The target is a type II toxin-antitoxin system HicA family toxin from Actinomycetes.

Target sequence: MPVLVMAPLTSATMGEQWPSLRGRRMRAILERLCGDPVRREGSHCTFRSPKTGELFTFAYHDNREIRGHMVRRILVVDVGLKTEEARREAR

Starting minibinder sequence: SEGEEIVRRVREDPDEFARPYVEAGERRPELARAAQDLRDAARLLRRQIRGIDEEPEDAEDPDVREAFEFLLRRTIEVRRALEAALAA

Binding was never measured, and all structures and outcomes described here are computed predictions.

## Mutant 1

The D40W, R47K mutant underperforms the starting design in silico. Both sites lie in binder helix 3, where Asp40 rests against target Leu55. Binder Arg47 forms salt bridges with target Glu54 and Asp78, hydrogen-bonds to the Leu55 backbone and lies against Phe56. The mutant cannot be placed reliably on the target. Lysine keeps the charge but lacks arginine's broad, multi-donor guanidinium group, and tryptophan is far bulkier than aspartate, so either could be responsible.

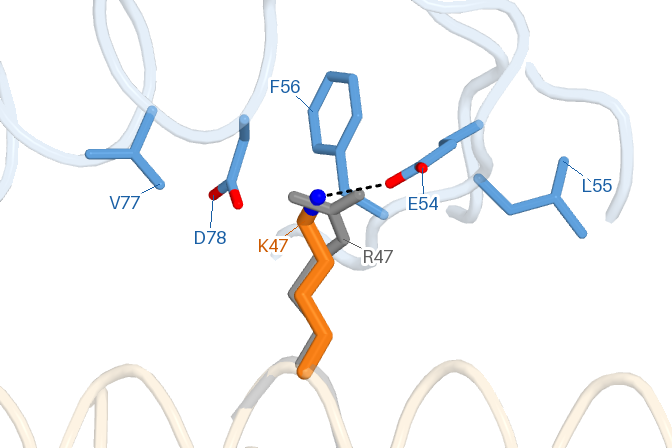
R47K beside target Glu54, Leu55, Phe56 and Asp78, with the old side chain in gray, the new one in orange and target residues in blue. Here and below, any dashes link polar atoms that lie close in one sampled model; some don't hold up in repeat predictions, and the text doesn't count them.

## Mutant 2

With L44T, Q48Y and F70L, the design is predicted to bind much worse. In the starting design, binder Leu44 covers target Thr46, Leu55 and Phe56, binder Gln48 grazes target Arg73, and Phe70 of binder helix 5 lies against target Glu41 and His44. No dependable complex emerges for the mutant. Shrinking two hydrophobic contact residues may leave less surface buried, although the larger tyrosine could also interfere.

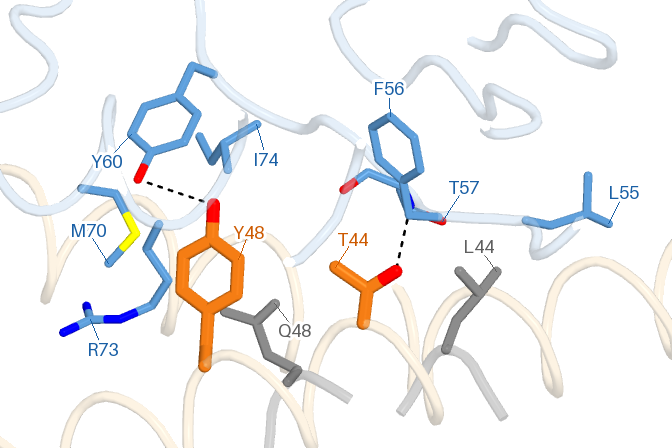
L44T and Q48Y near target Leu55, Phe56, Thr57 and Arg73.

## Mutant 3

Combining Q48N, D58N and L71F gives a mutant that strongly underperforms in silico. Asp58, in binder helix 4, originally hydrogen-bonds to target His69 and pairs with target Arg73. Binder Gln48 and Leu71 make only marginal contact, with target Arg73 and Thr57 respectively. The mutant's position is uncertain, but asparagine cannot form a salt bridge, making the lost charge at 58 a plausible contributor.

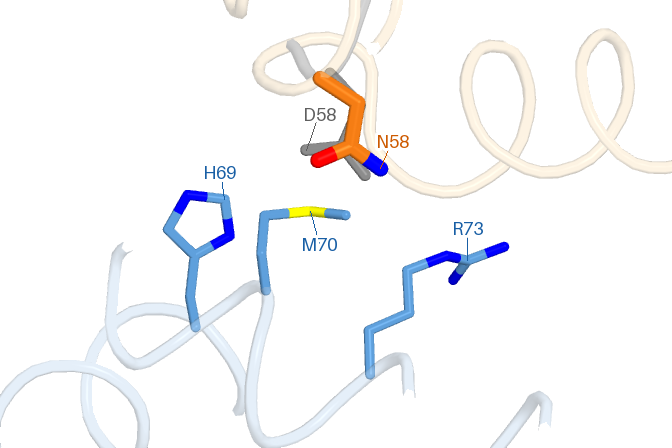
D58N with target His69, Met70 and Arg73.

## Mutant 4

R47F together with D58N is predicted to bind far worse than the starting design. The model finds no trustworthy binding arrangement. Phenylalanine can offer neither of the charge interactions that binder Arg47 makes with target Glu54 and Asp78, and Asn58 lacks the charge that complements target Arg73. The pair probably weakens the electrostatic match at both sites.

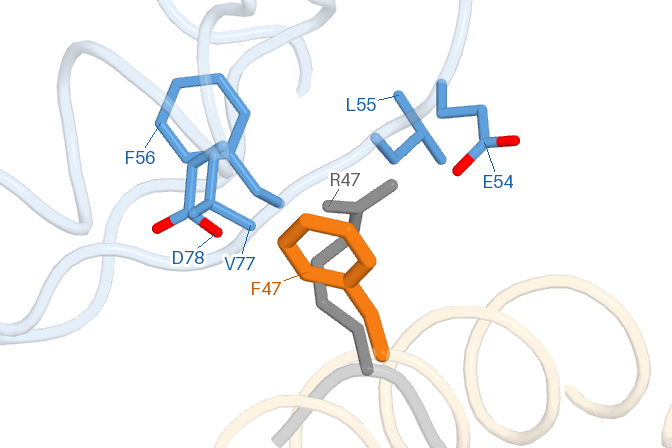
R47F with target Glu54, Leu55, Phe56 and Asp78.

## Mutant 5

The V22R, D37E mutant outperforms the starting design in silico by a wide margin. It becomes the running best, and both mutations carry forward. Position 22, in binder helix 2, has no persistent target contact as either residue. In helix 3, the salt bridge from Asp37 to target Arg39 gives way to a glancing contact from Glu37.

Elsewhere, binder Asp61 gains a salt bridge with target Arg64, while binder Asp63 gains contact with target Tyr60 and a hydrogen bond to His61. Binder Glu66 releases target His61 and Arg64. This rearrangement may suit the target loop better, but the local contacts of the two mutations do not explain the gain.

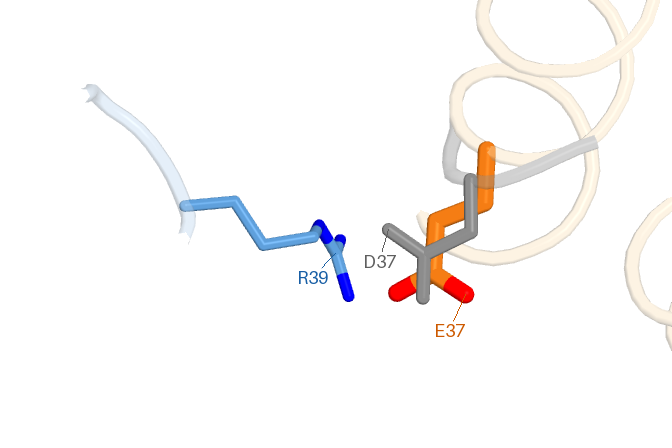
D37E next to target Arg39.

## Mutant 6

Adding E16R, G25A and R47G makes the design strongly underperform the running best in silico. Binder Glu16 and Gly25, in helix 2, have no lasting contact with the target, and the mutant has no well-defined placement. R47G is the likeliest cause, since it deletes the side chain that bridges target Glu54 and Asp78. Glycine also tends to destabilize helices.

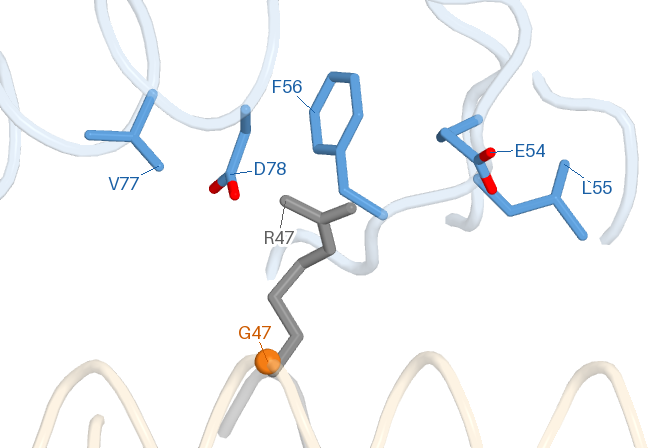
R47G with target Glu54, Leu55, Phe56 and Asp78.

## Mutant 7

Much worse binding is predicted for G25A, R46K and R47G. Binder positions 25 and 46 stay off the target before and after mutation, while Gly47 retains none of the arginine's interactions. Binder Arg43 now pairs with target Glu54, and binder Leu44 and Leu71 meet target Thr57. These contacts apparently cannot replace an arginine that engages acidic side chains, backbone and an aromatic ring at once.

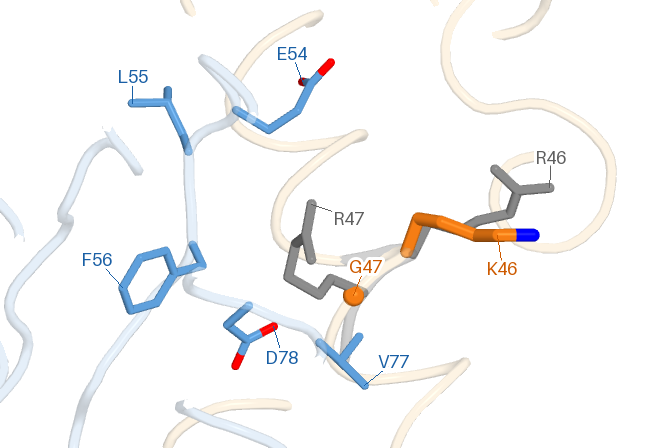
R47G and R46K, shown with target Glu54, Leu55, Phe56 and Asp78.

## Mutant 8

The G51E, D63Y mutant falls far short of the running best in silico. Position 51, in binder helix 3, keeps its backbone hydrogen bond to target Arg73, but the new carboxylate sits near the like-charged target Asp78. In helix 5, Asp63 had engaged target Tyr60, His61 and Arg64. Tyr63 instead nestles among target Phe58, Ala59, Ile66, Met70 and Ile74.

Binder Asp61 switches from target Arg64 to Arg67, and binder Glu55 gains polar contacts with target His69 and Arg73. Charge repulsion and the lost loop interactions may outweigh the added hydrophobic contact.

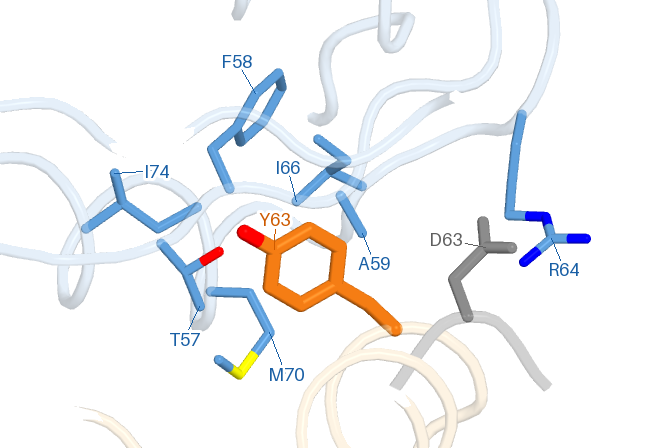
D63Y among target Phe58, Ala59, Arg64, Ile66, Met70 and Ile74.

## Mutant 9

V64F and R74S, both in binder helix 5, lead to far worse predicted binding. Val64 only skims target Tyr60 and Met70, whereas Phe64 presses against Met70 and Arg73. Ser74 escapes the arginine's proximity to the like-charged target Arg39 but gives up its salt bridge with target Glu41.

Despite new contacts elsewhere, binder Asp61 loses target Arg64 and binder Asp63 loses target Tyr60. The bulky ring may displace this part of the binder, though its effect cannot be separated from the lost salt bridge.

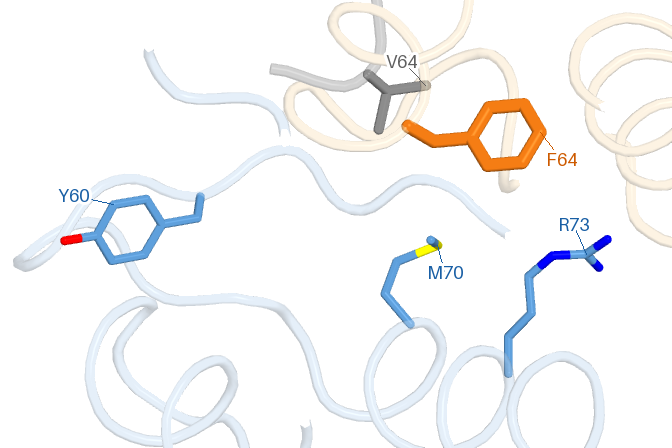
V64F with target Tyr60, Met70 and Arg73.

## Mutant 10

A mutant bearing D40M, G51N and F70A underperforms heavily in silico. Its location on the target is unresolved. Alanine removes the ring that binder Phe70 lays against target Glu41 and His44. Asn51 adds a side chain where the binder backbone approaches target Arg73, and Met40 alters the contact with target Leu55. Lost packing and local crowding are both possible explanations.

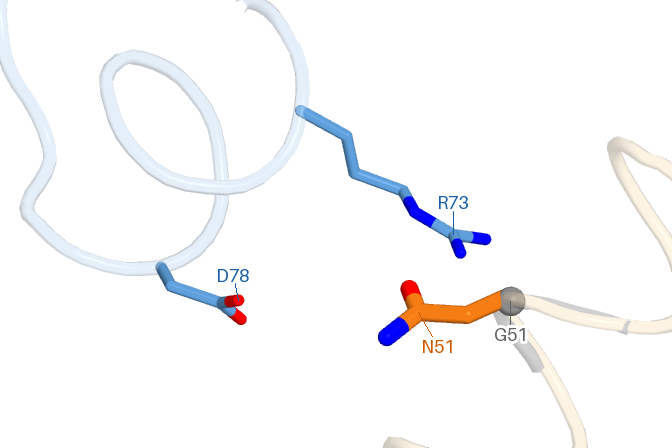
G51N near target Arg73 and Asp78, with the mutant superimposed on the earlier design's pose.

## Mutant 11

With E37R and D58N, predicted binding is much worse than for the running best. Binder Arg37 forms a salt bridge with target Glu41 but brings positive charge close to target Arg39, which Glu37 had only brushed. Binder Asp58 had paired with target Arg67 and Arg73 and hydrogen-bonded to His69. Asn58 keeps only faint contact with His69 and Arg73.

Binder Asp61 also loses target Arg64, and binder Asp63 loses Tyr60 and its hydrogen bond to His61. Both mutations make the binder more positive beside target arginines, a likely reason for the decline.

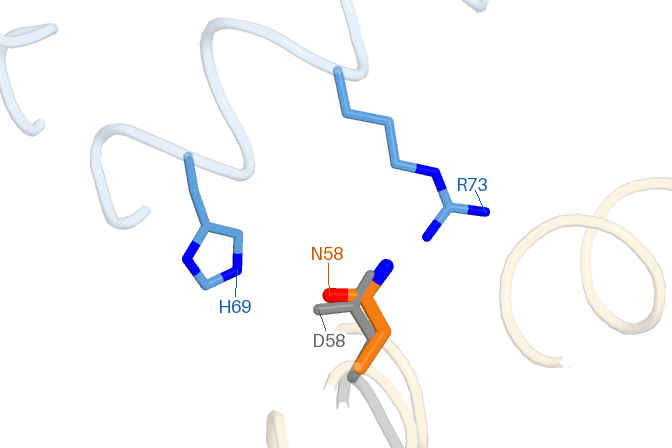
D58N with target His69 and Arg73, the previous binder superimposed on the new pose.

## Mutant 12

The R47Q, D58Q pair greatly underperforms in silico. No reliable complex is obtained. Glutamine can hydrogen-bond, but it cannot reproduce the salt bridges from binder Arg47 to target Glu54 and Asp78, or from binder Asp58 to target Arg67 and Arg73. Polarity alone appears insufficient at one or both sites.

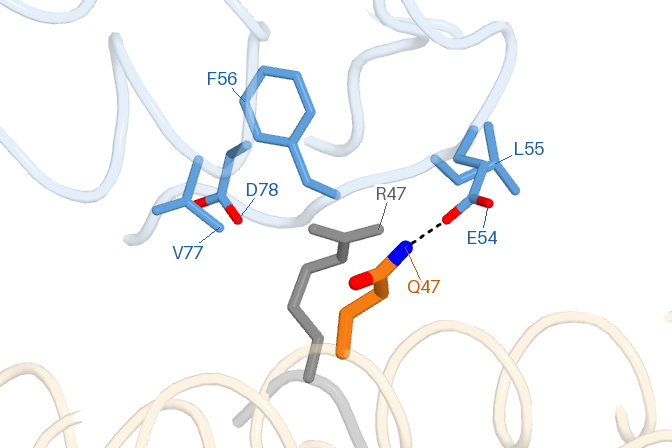
R47Q with target Glu54, Leu55, Phe56 and Asp78.

## Mutant 13

The G3P, E16R, I52L mutant is predicted to bind better than the running best. It takes over that role, and all three mutations carry forward. The sites lie in binder helices 1, 2 and 3 respectively, and none touches the target consistently before or after. Binder Asp58 loses some packing against target His69 while keeping its hydrogen bond. The contacts do not account for the improvement, which may reflect an effect on the binder's own fold.

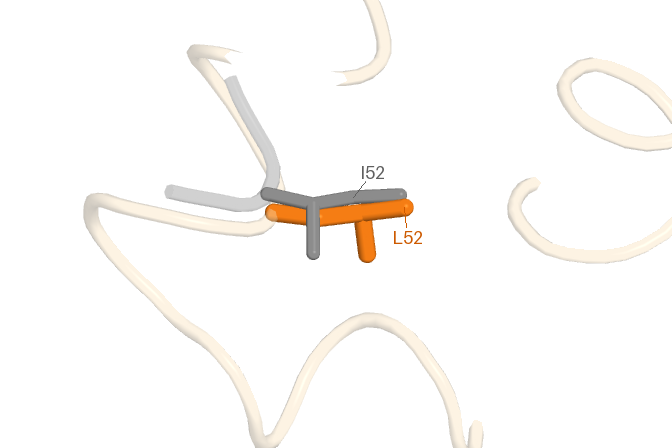
I52L, with no target residue near enough to be drawn.

## Mutant 14

Introducing E55N and F70R makes predicted binding far worse. In the running best, Glu55 in a binder loop leans on target His69, and binder Phe70 covers target Glu41 and His44. The mutant cannot be positioned with confidence. Arginine could in principle pair with Glu41, but a flexible, charged chain may be a poor substitute for a flat ring. The shorter, neutral Asn55 may also contribute.

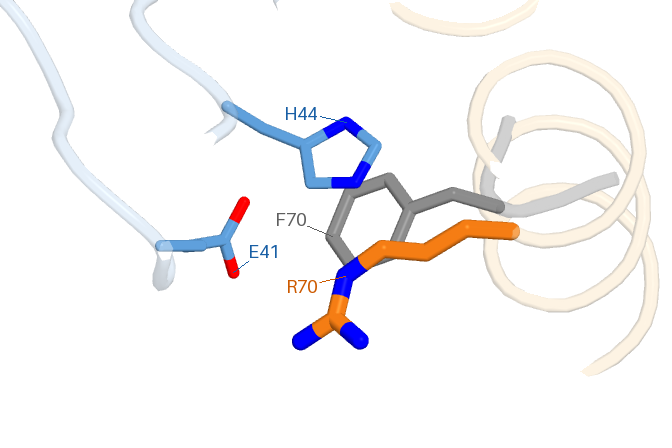
F70R near target Glu41 and His44, with the mutant overlaid on the earlier design's pose.

## Mutant 15

E55L with D63N underperforms the running best by a large margin in silico. Binder Leu55 preserves the contact with target His69. Binder Asn63 hydrogen-bonds to target Arg64 and the Glu65 backbone, but loses the aspartate's salt bridge with Arg64, its hydrogen bonds to His61 and its contact with Tyr60. Binder Asp61 also parts from target Arg64. Because asparagine is nearly the same shape as aspartate, this suggests a role for the charge at 63, although E55L removes a negative charge too.

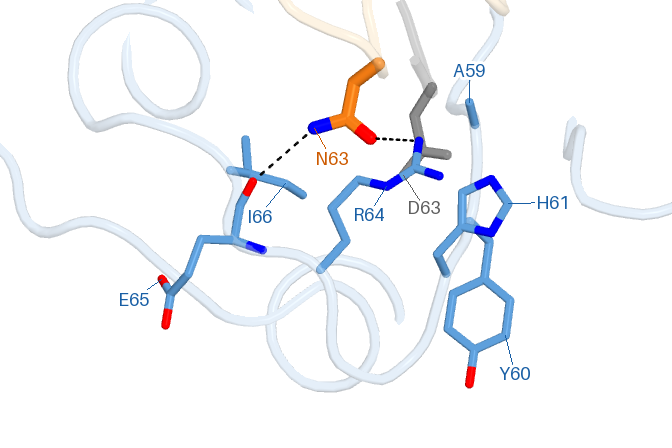
D63N with target Tyr60, His61, Arg64 and Glu65.

## Mutant 16

The design carrying E37Y and D61E is predicted to bind much worse. Binder Tyr37 makes fuller contact than the glutamate did, lying against target Arg39 and Glu41 and hydrogen-bonding to the latter. In the binder loop, the longer Glu61 abandons target Arg64 for a salt bridge with Arg67 and contact with Met70.

Binder Asp40 gains a salt bridge with target Arg39, but binder Asp63 loses target Tyr60 and a hydrogen bond to His61. The new contacts seem not to compensate for the disturbance at this target loop.

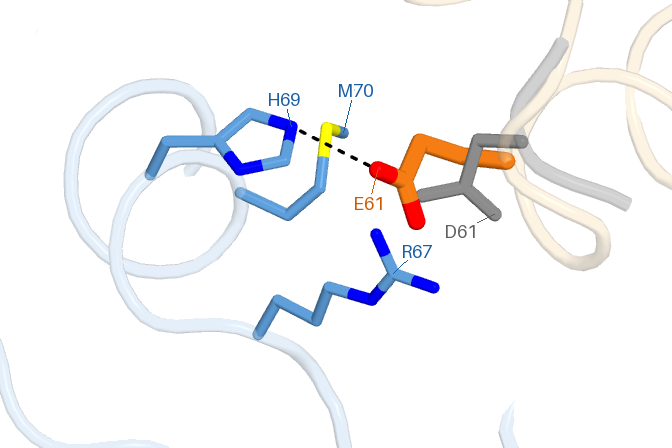
D61E with target Arg67, His69 and Met70, the previous binder overlaid on the new pose.

## Mutant 17

E37Q combined with F70R strongly underperforms in silico. The mutant's placement is again uncertain. Binder Glu37 has only slight contact with target Arg39, whereas binder Phe70 sits against target Glu41 and His44. As mutant 14 also contains F70R, loss of the ring is the stronger suspect, though it is never tested alone.

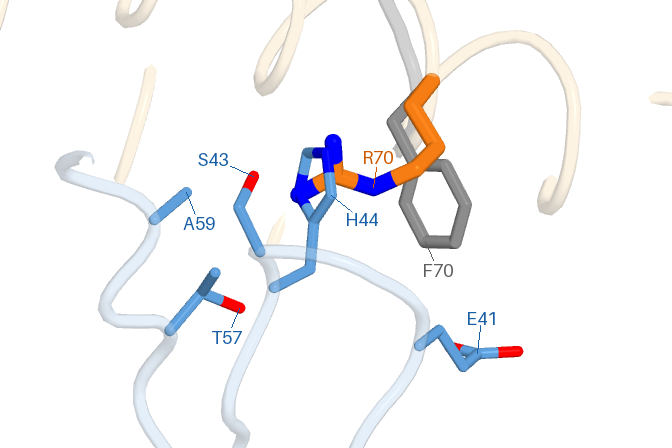
F70R near target Glu41, Ser43 and His44, with the mutant superimposed on the earlier design's pose.

## Final design

The overall best is mutant 13, which carries G3P, E16R, V22R, D37E and I52L. It is predicted to bind far better than the starting design, and its interface is modelled with confidence.

Final sequence: SEPEEIVRRVREDPDRFARPYREAGERRPELARAAQELRDAARLLRRQIRGLDEEPEDAEDPDVREAFEFLLRRTIEVRRALEAALAA

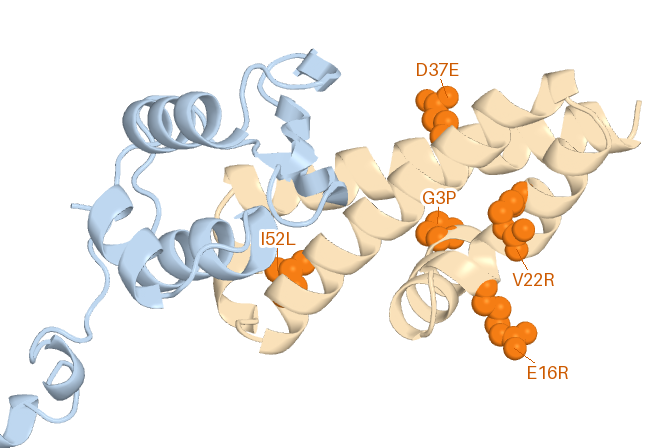
The final complex, with the target in pale blue, the binder in pale orange and side chains that differ from the start as orange spheres.

## What the predictions favor

The predictions favor matched charges around compact hydrophobic contacts. Because every mutant combines mutations, the preferences at individual positions remain inferences.

In binder helix 3, arginine at 47 bridges target Glu54 and Asp78, and every mutant replacing it underperforms in silico. Leucine at 44 covers target Leu55 and Phe56, with binder Asp40 alongside. Glycine at 51 lets the backbone meet target Arg73 without placing a charge near Asp78.

The target's basic surface favors acidic binder residues: Glu54 facing target Arg73, Asp58 facing Arg67, His69 and Arg73, and Asp61 and Asp63 facing the loop that holds His61 and Arg64. In binder helix 5, the predictions favor a small Val64 by target Tyr60, an aromatic Phe70 against Glu41 and His44, and Arg74 paired with Glu41.

The changes to avoid are neutralizing binder Arg47, Asp58 or Asp63, shrinking Leu44, replacing the ring of Phe70, and enlarging positions 61, 63 or 64. Extra contacts do not by themselves improve predicted binding, and both gains come from mutations at or beyond the edge of the interface that leave these core residues in place.